The starting design is an antibody Fv directed at a helix-turn-helix transcriptional regulator from Paenibacillaceae.

Target sequence: MDTIVGRVRHIRKFYKLNQQMFSKAINISQGRLSEIEKNICKPSAETLISLSQTFNVNLNWLLLGKGREIREE

Starting design: VH: EVQLVQSGAEVKKPGSSVKVSCKASGGTFSIYTYSWVRQAPGQGLEWMGAIWLVVDLTNYAQKFQGRVTITADESTSTAYMELSSLRSEDTAVYYCARSQHFPGDFKYWGQGTLVTVSS VL: NFMLTQPHSVSESPGKTVTISCTRSSGSIRSDDVQWYQQRPGSAPTTVIYEGTKRPSGVPDRFSGSIDSSSNSASLTISGLKTEDEADYYCQSWDDSTNYAVFGGGTKLTVL

Backbone model:
């Protein structure tokens, strides 16, 4: 997972959510998620923040690929 | 270590409902996905539905839509499956299973709960 | 919507090798999406392979999994068969269109 897009897809697969359910969870359209995962468009900062908050994803990992992917509580 | 302990066997009449519990220990309950899988005598495994606790979503197999309800109580770390309008063909062992923190496998299974539907 | 088809039964002698197939009816089979479970009589299933080829800790290395894209199938191979391997085996994948888990019909392994 060398890219932000690859890490977004990794989190979706990690939770076994299809694009429809995952996009609902982070408040974007399924079409937008599909374009993001196909690397046609880039996720917005708001989308990445929503993903981090919803799935407890470490933002440094999501943005930079560094550290643990899931924040511990 | 992770353990899933289910409620005991039940004998039910046709037309009634059953609610099976699955108490989880080990790990943080709310970040996991819990599936319910049943197995009729001499038959294979059949997925009924799941609850994704991290996002508070449920999904049910079409065969059970309208008869199954999967819920969870975070305060007791317990998942539940309720099946209504029971028929004799619902006689089965009902398993809860937890997906591991990693993708998608049912790494941890409860011991199973036999539900017998007879008149 | 797809189905996973397994042979109903297989048998082989102790010490030999058996392969159990799991064929996906539509859509491409993906290695990151295939699990194998062992179920002994009277017991809950346990995972022997996940993500097509990976073995959980504690599962002997004589259990292996593979994917064949050309036949759209996964396989579980058990070498050095032991009588304790006699069990039912199920493959399982997730269906992206429905977000369901899909199980194969199961294969009864007899060790003769």
């Amino acid at each position: 997972m060398d890219t932000i897009v690859g890490r977004v897809r990794h989190i979706r697969k990690f939770y076994k959510l299809n694009q429809q359910m995952f996009s609902k969870a982070i408040n974007i359209s399924q079409g937008r998620l599909s374009e993001i995962e196909k690397n046609i468009c880039k996720p917005s900062a708001e989308t990445l923040i929503s993903l981090s908050q919803t799935f407890n994803v470490n933002l440094n990992w999501l943005l930079l690929g560094k550290g643990r992917e899931i924040r511990e509580e | 270590e992770v353990q899933l302990v289910q409620s005991g066997a039940e004998v039910k009449k046709p037309g009634s409902s059953v609610k099976v519990s699955c108490k989880a220990s080990g790990g943080t309950f709310s970040i996991y996905t819990y599936s319910w899988v049943r197995q009729a005598p001499g038959q294979g495994l059949e997925w009924m539905g799941a609850i994704w606790l991290v996002v508070d979503l449920t999904n049910y197999a079409q065969k059970f839509q309208g008869r199954v309800t999967i819920t969870a109580d975070e305060s007791t770390s317990t998942a539940y499956m309720e099946l209504s309008s029971l028929r004799s063909e619902d006689t089965a062992v009902y398993y809860c299973a937890r997906s591991q923190h990693f993708p998608g496998d049912f790494k941890y299974w409860g011991q199973g709960t036999l539900v017998t539907v007879s008149s | 919507n797809f189905m996973l088809t397994q042979p109903h039964s297989v048998s082989e002698s102790p010490g030999k090798t058996v392969t159990i197939s799991c064929t996906r009816s539509s859509g491409s089979i993906r290695s990151d999406d295939v699990q194998w479970y062992q179920q002994r009589p009277g017991s809950a299933p346990t995972t022997v392979i996940y993500e097509g080829t990976k073995r959980p800790s504690g599962v002997p290395d004589r259990f292996s999994g593979s994917i064949d894209s050309s036949s759209n199938s996964a396989s579980l191979t058990i070498s050095g068969l032991k009588t304790e391997d006699e069990a039912d085996y199920y493959c399982q994948s997730w269906d992206d269109s429905t977000n369901y888990a899909v199980f194969g019909g199961g294969t009864k392994l007899t060790v003769l």

Binder residues are marked HC (heavy chain) or LC (light chain) and numbered sequentially along each chain; unmarked residues belong to the target. All structures and binding outcomes here are computed predictions, not measurements.

In CDR-H2, HC W52, HC V54, HC V55 and HC L57 cover a hydrophobic patch formed by the target's Y15, L17, M21, A25 and F55. In CDR-H3, HC H101 and HC F102 rest against F14. In CDR-L3, LC W94 and LC N99 meet the target loop running from K16 to N18. LC D96 forms a salt bridge with K13, which also lies near the like charge of LC R30. This design is the first incumbent, the running best on which each variant is built.

## Variant 1: CDR-H1

Should you expect HC I31->F to boost binding?

No, expect a decline. The isoleucine only grazes Y15, and with phenylalanine the complex cannot be modelled reliably. So marginal a contact does not explain the loss. Isoleucine stays.

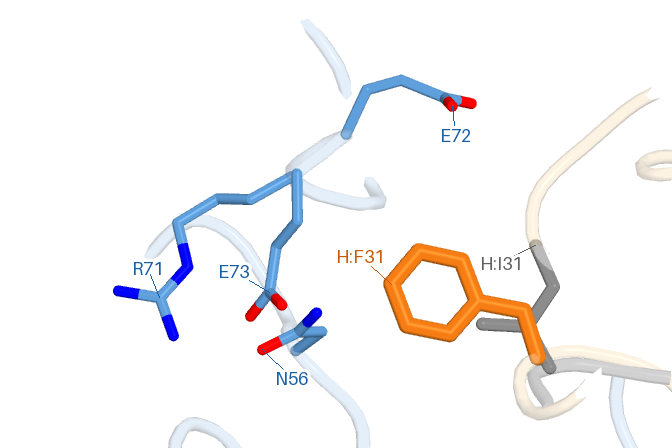
HC I31->F near N56, R71, E72 and E73, with the old side chain gray, the new one orange and target residues blue. The close-ups each come from a single predicted structure, whose polar contacts are dashed; the text goes by what most predictions agree on, which may be fewer bonds.

## Variant 2: CDR-H3 and CDR-L3

Is binding lost with HC G104->E, LC W94->K, LC D96->K and LC N99->Y?

Yes, predicted binding declines, and the set is dropped. In the incumbent, LC W94 lies against K16, LC D96 pairs with K13, and LC N99 hydrogen-bonds to the target loop. The variant has no dependable pose. Its two new lysines may be repelled by this positive surface, though no single replacement can be blamed.

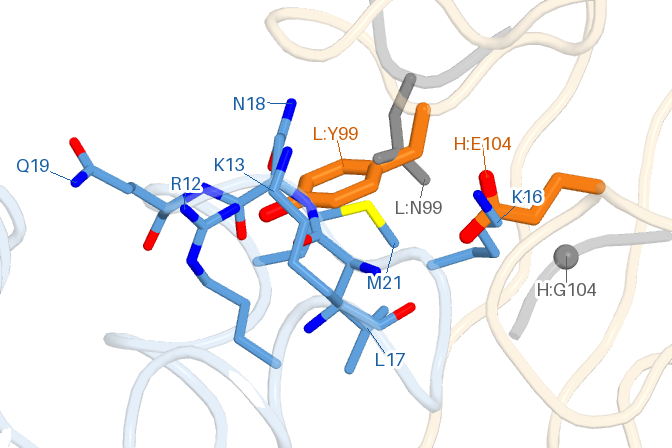
LC N99->Y and HC G104->E, overlaid on the incumbent's pose near K13, K16, N18 and M21.

## Variant 3: CDR-L3

How would you summarise the binding consequence of LC D96->T?

Reduced binding is predicted. Aspartate makes a salt bridge with K13 and a backbone hydrogen bond to N18. Threonine's contacts are uncertain, but a neutral side chain cannot keep the salt bridge, which plausibly accounts for the decline. Aspartate is retained.

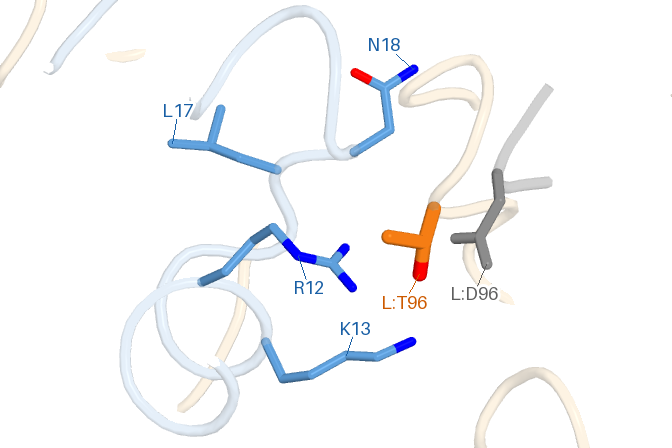
LC D96->T, overlaid on the incumbent's pose near R12, K13, L17 and N18.

## Variant 4: CDR-H2 and CDR-L3

Do HC V54->L, HC L57->F, LC W94->Y and LC T98->N reduce binding to the target?

Yes, they are predicted to reduce it. The first three alter side chains that sit against Y15 and F55, M21, and K16, respectively, while LC T98 only brushes N18. Each replacement keeps broadly similar chemistry, so shape may be the problem, but there is no trustworthy pose to check. None is kept.

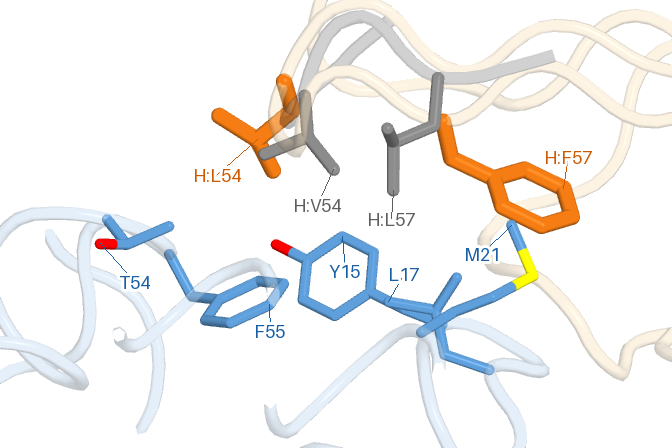
HC V54->L and HC L57->F, overlaid on the incumbent's pose near Y15, M21 and F55.

## Variant 5: CDR-H2 and CDR-H3

Should you expect a boost from HC V54->D, HC V55->W, HC P103->S and HC G104->D?

No, expect weaker binding. The two valines cover Y15, A25 and F55, whereas the proline and glycine hardly engage the target. The variant cannot be placed with confidence, but a charge and a bulky ring may both fit poorly on that hydrophobic patch. The incumbent stands.

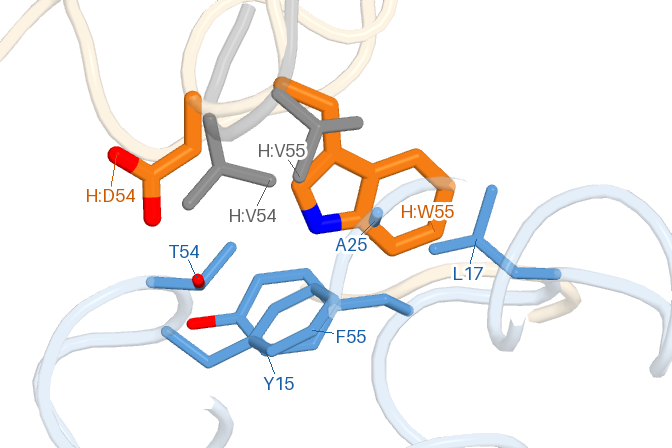
HC V55->W and HC V54->D, overlaid on the incumbent's pose near Y15, A25 and F55.

## Variant 6: CDR-L3

Is binding lost with LC N99->S?

No, a large gain is predicted, and this variant becomes the incumbent. Serine keeps asparagine's hydrogen bonds to the backbone of K16 and N18 while shedding its packing against L17, N18 and M21. Elsewhere, HC L57 reaches K24, HC N59 meets M21, and LC D96 adds a salt bridge with R12. In exchange, HC H101 leaves F14 and LC D96 loses its bond to N18. The smaller side chain may let the whole interface settle more favorably.

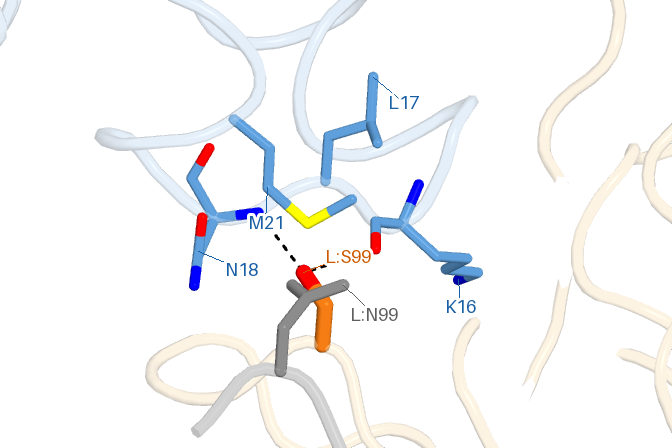
LC N99->S beside K16, L17, N18 and M21.

## Variant 7: Three loops

What do HC V54->I, HC F102->M, HC G104->Y and LC S99->A mean for binding?

Predicted binding is greatly reduced, so the set is discarded. Alanine lacks the hydroxyl that serine offers the target loop, methionine replaces a ring lying on F14, and tyrosine adds bulk near K16. Without a reliable structure, the four effects cannot be separated.

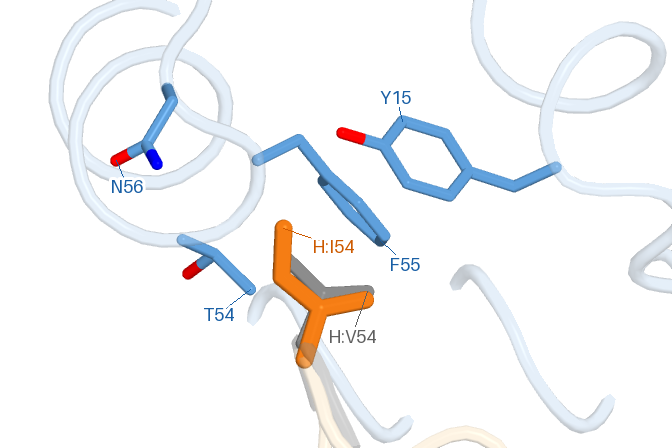
HC V54->I, one of the four replacements, near Y15, T54, F55 and N56.

## Variant 8: CDR-H2

Does HC V54->I alone reduce binding?

No, it increases predicted binding and is carried forward. Isoleucine contacts Y15 and F55 just as valine does, and its extra carbon probably fills the space against those rings better. Variant 7's decline therefore seems to come from the other replacements or their combination.

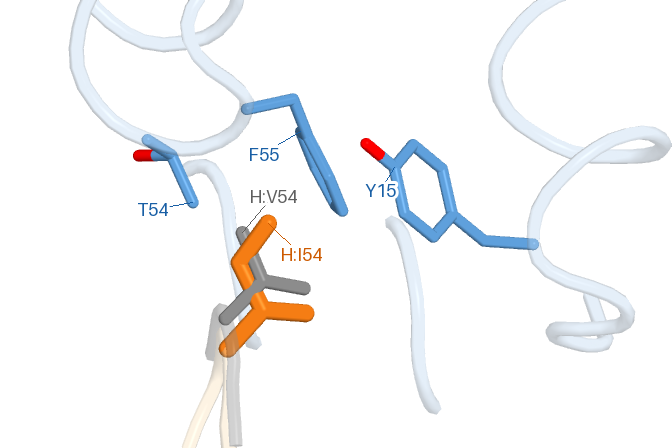
HC V54->I beside Y15, T54 and F55.

## Variant 9: CDR-H2

Is HC L57->W likely to boost binding?

No, expect a steep decline. Leucine lies against M21 and K24 on a target helix, whereas tryptophan yields no dependable pose. Its large, rigid ring may not fit there. Leucine stays.

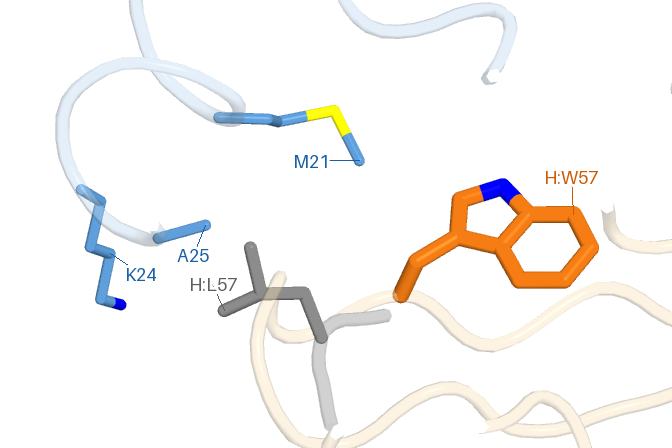
HC L57->W near M21, K24 and A25.

## Variant 10: CDR-H2 and CDR-H3

Is binding lost with HC I54->E, HC V55->L, HC L57->I and HC F102->W?

Yes, predicted binding falls sharply, and the incumbent remains. All four original side chains pack against the target, and their successors' contacts are unknown. Glutamate is one suspect, since it puts a charge where isoleucine meets Y15 and F55, but the other three changes of shape could also matter.

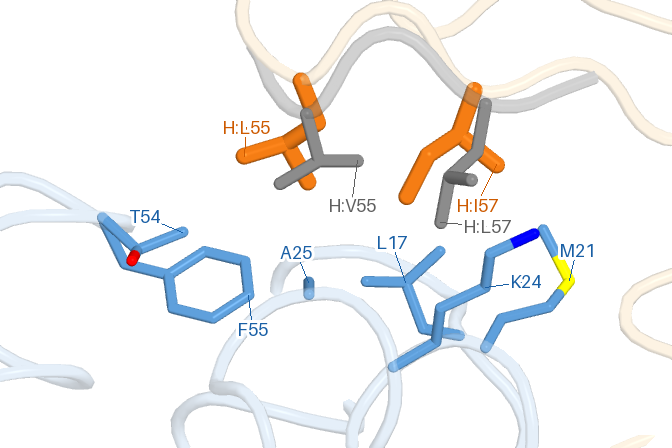
HC V55->L and HC L57->I near M21, K24, A25 and F55.

## Variant 11: CDR-L3

What is the binding consequence of LC T98->N?

Binding is computed to weaken. Threonine and asparagine both make only glancing contact with N18, so the contacts leave this result unexplained. Threonine is kept.

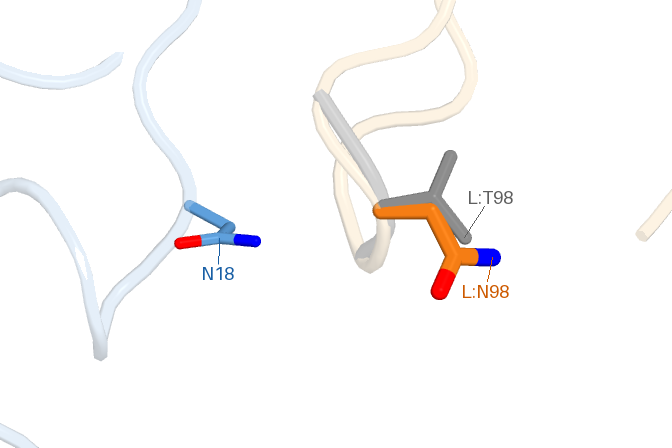
LC T98->N beside N18.

## Variant 12: CDR-H3 and CDR-L1

Do HC S99->L, HC Q100->E, HC F102->G and LC R30->T reduce binding?

No, they increase predicted binding, and all four enter the incumbent. HC L99 lies against K16, where serine has no lasting contact. HC G102 trades ring packing on F14 for hydrogen bonds from its backbone to K16 and to the backbone of F14, while HC H101 settles against F14 and Y15. HC E100, like the glutamine, makes no consistent contact.

LC T30 removes a positive charge near K13, which gains a salt bridge with LC D32, although LC D33 loses one with K16. A closer CDR-H3 fit and less repulsion may both help, but neither is tested alone.

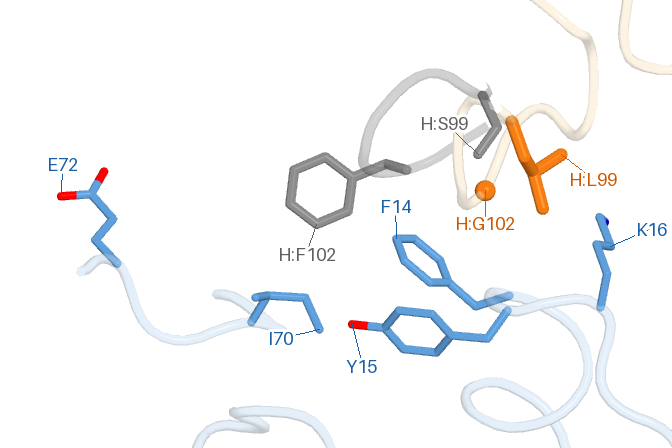
HC F102->G and HC S99->L near F14, Y15 and K16.

## Variant 13: Three loops

Should you expect HC H101->W, LC D33->N, LC S97->Y and LC S99->P to boost binding?

No, expect a large decline. In the incumbent, HC H101 rests on F14 and Y15, and both serines hydrogen-bond to the target loop. Proline cannot donate a hydrogen bond, and the larger rings may crowd the interface, though the pose is too uncertain to tell. The set is rejected.

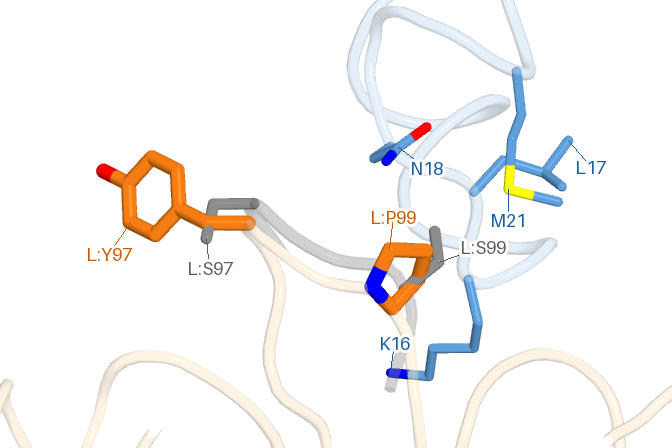
LC S99->P and LC S97->Y near K16, L17, N18 and M21.

## Variant 14: CDR-H2

Is binding lost with HC L57->M?

No, predicted binding is roughly preserved. Methionine keeps leucine's contacts with M21 and K24 and adds A25. HC I31 also meets E73, but HC G102 loses its bond to K16, so gains and losses may cancel. The incumbent keeps leucine.

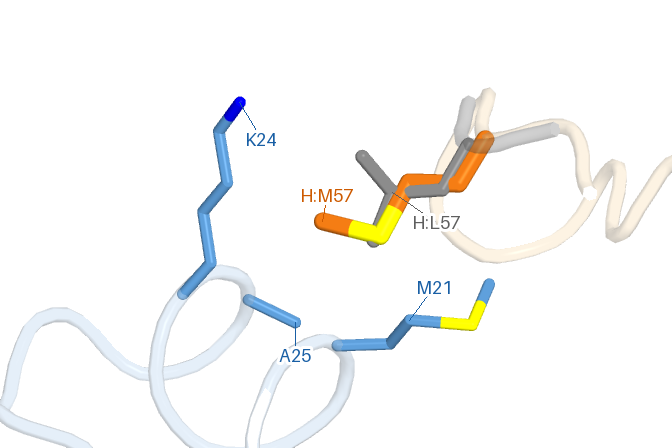
HC L57->M beside M21, K24 and A25.

## Variant 15: CDR-L3

How would you sum up the effect of LC D96->Y on binding?

Modelled binding is essentially unaltered, so aspartate stays. Tyrosine gives up the salt bridges with R12 and K13, instead lying along K13 and K16 and hydrogen-bonding to the K13 backbone. LC D32 and LC S97 lose their polar contacts, while K16 gains backbone hydrogen bonds with HC E100 and HC G104 and a salt bridge with HC D105. These new contacts apparently offset the missing charge, as threonine in variant 3 seemingly cannot.

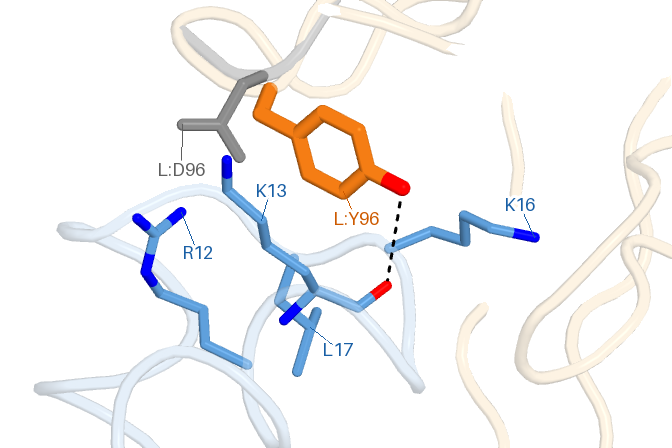
LC D96->Y beside R12, K13, K16 and L17.

## Variant 16: CDR-L3

Does LC S99->N reduce binding?

Yes, it reduces predicted binding, and serine is retained. Asparagine keeps the hydrogen bonds to the K16 and N18 backbone and adds packing against L17 and M21. As variant 6 also suggests, extra contact here may amount to crowding.

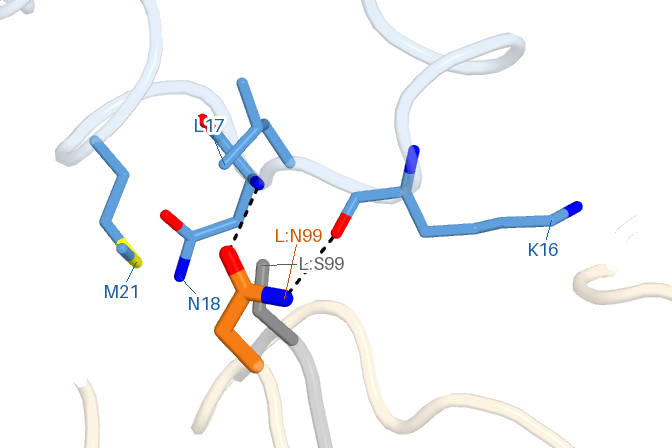
LC S99->N beside K16, L17, N18 and M21.

## Variant 17: Four loops

Should you expect a boost from HC I31->R, HC L57->M, LC S31->D and LC P56->A?

No, expect little change in binding. HC R31 gains packing and a salt bridge with E73, and HC M57 again reaches A25, but HC G102 loses its hydrogen bonds to F14 and K16, perhaps cancelling the benefit. Neither LC position gains a contact. The incumbent stands.

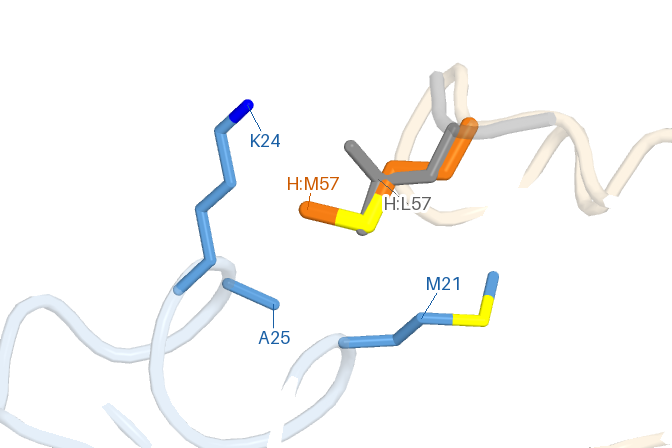
HC L57->M, one of the four replacements, beside M21, K24 and A25.

## Variant 18: CDR-L3

Is binding lost with LC S99->K?

Yes, predicted binding drops steeply. Lysine keeps the bond to the K16 backbone but loses serine's contacts with N18, lying against L17 and M21 instead. Despite new contacts for HC V55 and LC D96, HC W52 loses its hydrogen bond to Y15, HC N59 leaves M21, and LC D32 parts from K13. The long side chain probably shifts the binder out of position. Serine stays.

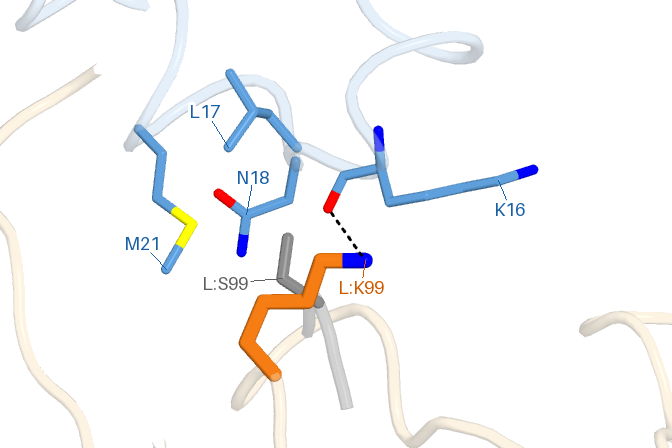
LC S99->K beside K16, L17, N18 and M21.

## What this target wants

The best design overall is variant 12, with a confidently modelled interface and far better predicted binding than the start. It carries LC N99->S, HC V54->I, HC S99->L, HC Q100->E, HC F102->G and LC R30->T.

Final design: VH: EVQLVQSGAEVKKPGSSVKVSCKASGGTFSIYTYSWVRQAPGQGLEWMGAIWLIVDLTNYAQKFQGRVTITADESTSTAYMELSSLRSEDTAVYYCARLEHGPGDFKYWGQGTLVTVSS VL: NFMLTQPHSVSESPGKTVTISCTRSSGSITSDDVQWYQQRPGSAPTTVIYEGTKRPSGVPDRFSGSIDSSSNSASLTISGLKTEDEADYYCQSWDDSTSYAVFGGGTKLTVL

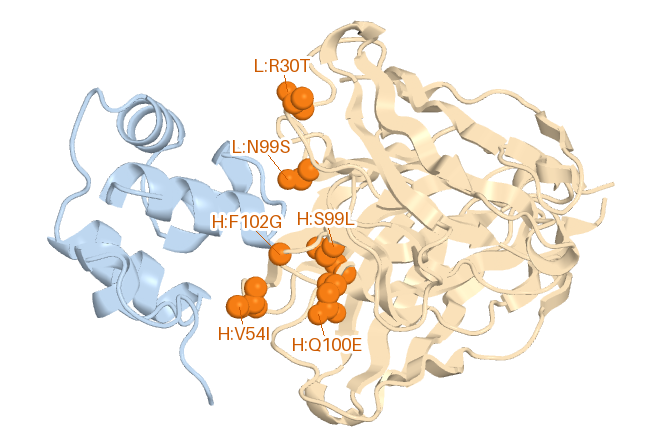
The whole final complex, with the target pale blue, the binder pale orange and side chains that differ from the start as orange spheres.

The predictions favor hydrophobic cover for the patch around Y15, M21 and F55: tryptophan at HC 52, isoleucine at HC 54, valine at HC 55, and leucine or methionine at HC 57. At the target loop they favor a small hydrogen-bonding serine at LC 99, with LC W94 against K16. Near R12 and K13 they favor aspartates at LC 32 and LC 96, although tyrosine serves about equally at LC 96. Leucine at HC 99, glycine at HC 102 and a neutral LC 30 are supported only as part of a group, in which HC H101 rests on F14 and Y15.

The predictions argue against phenylalanine at HC 31, tryptophan at HC 57, threonine at LC 96, asparagine at LC 98, and asparagine or lysine at LC 99. Less directly, they suggest avoiding charges on the hydrophobic patch and positive side chains facing K13 and K16.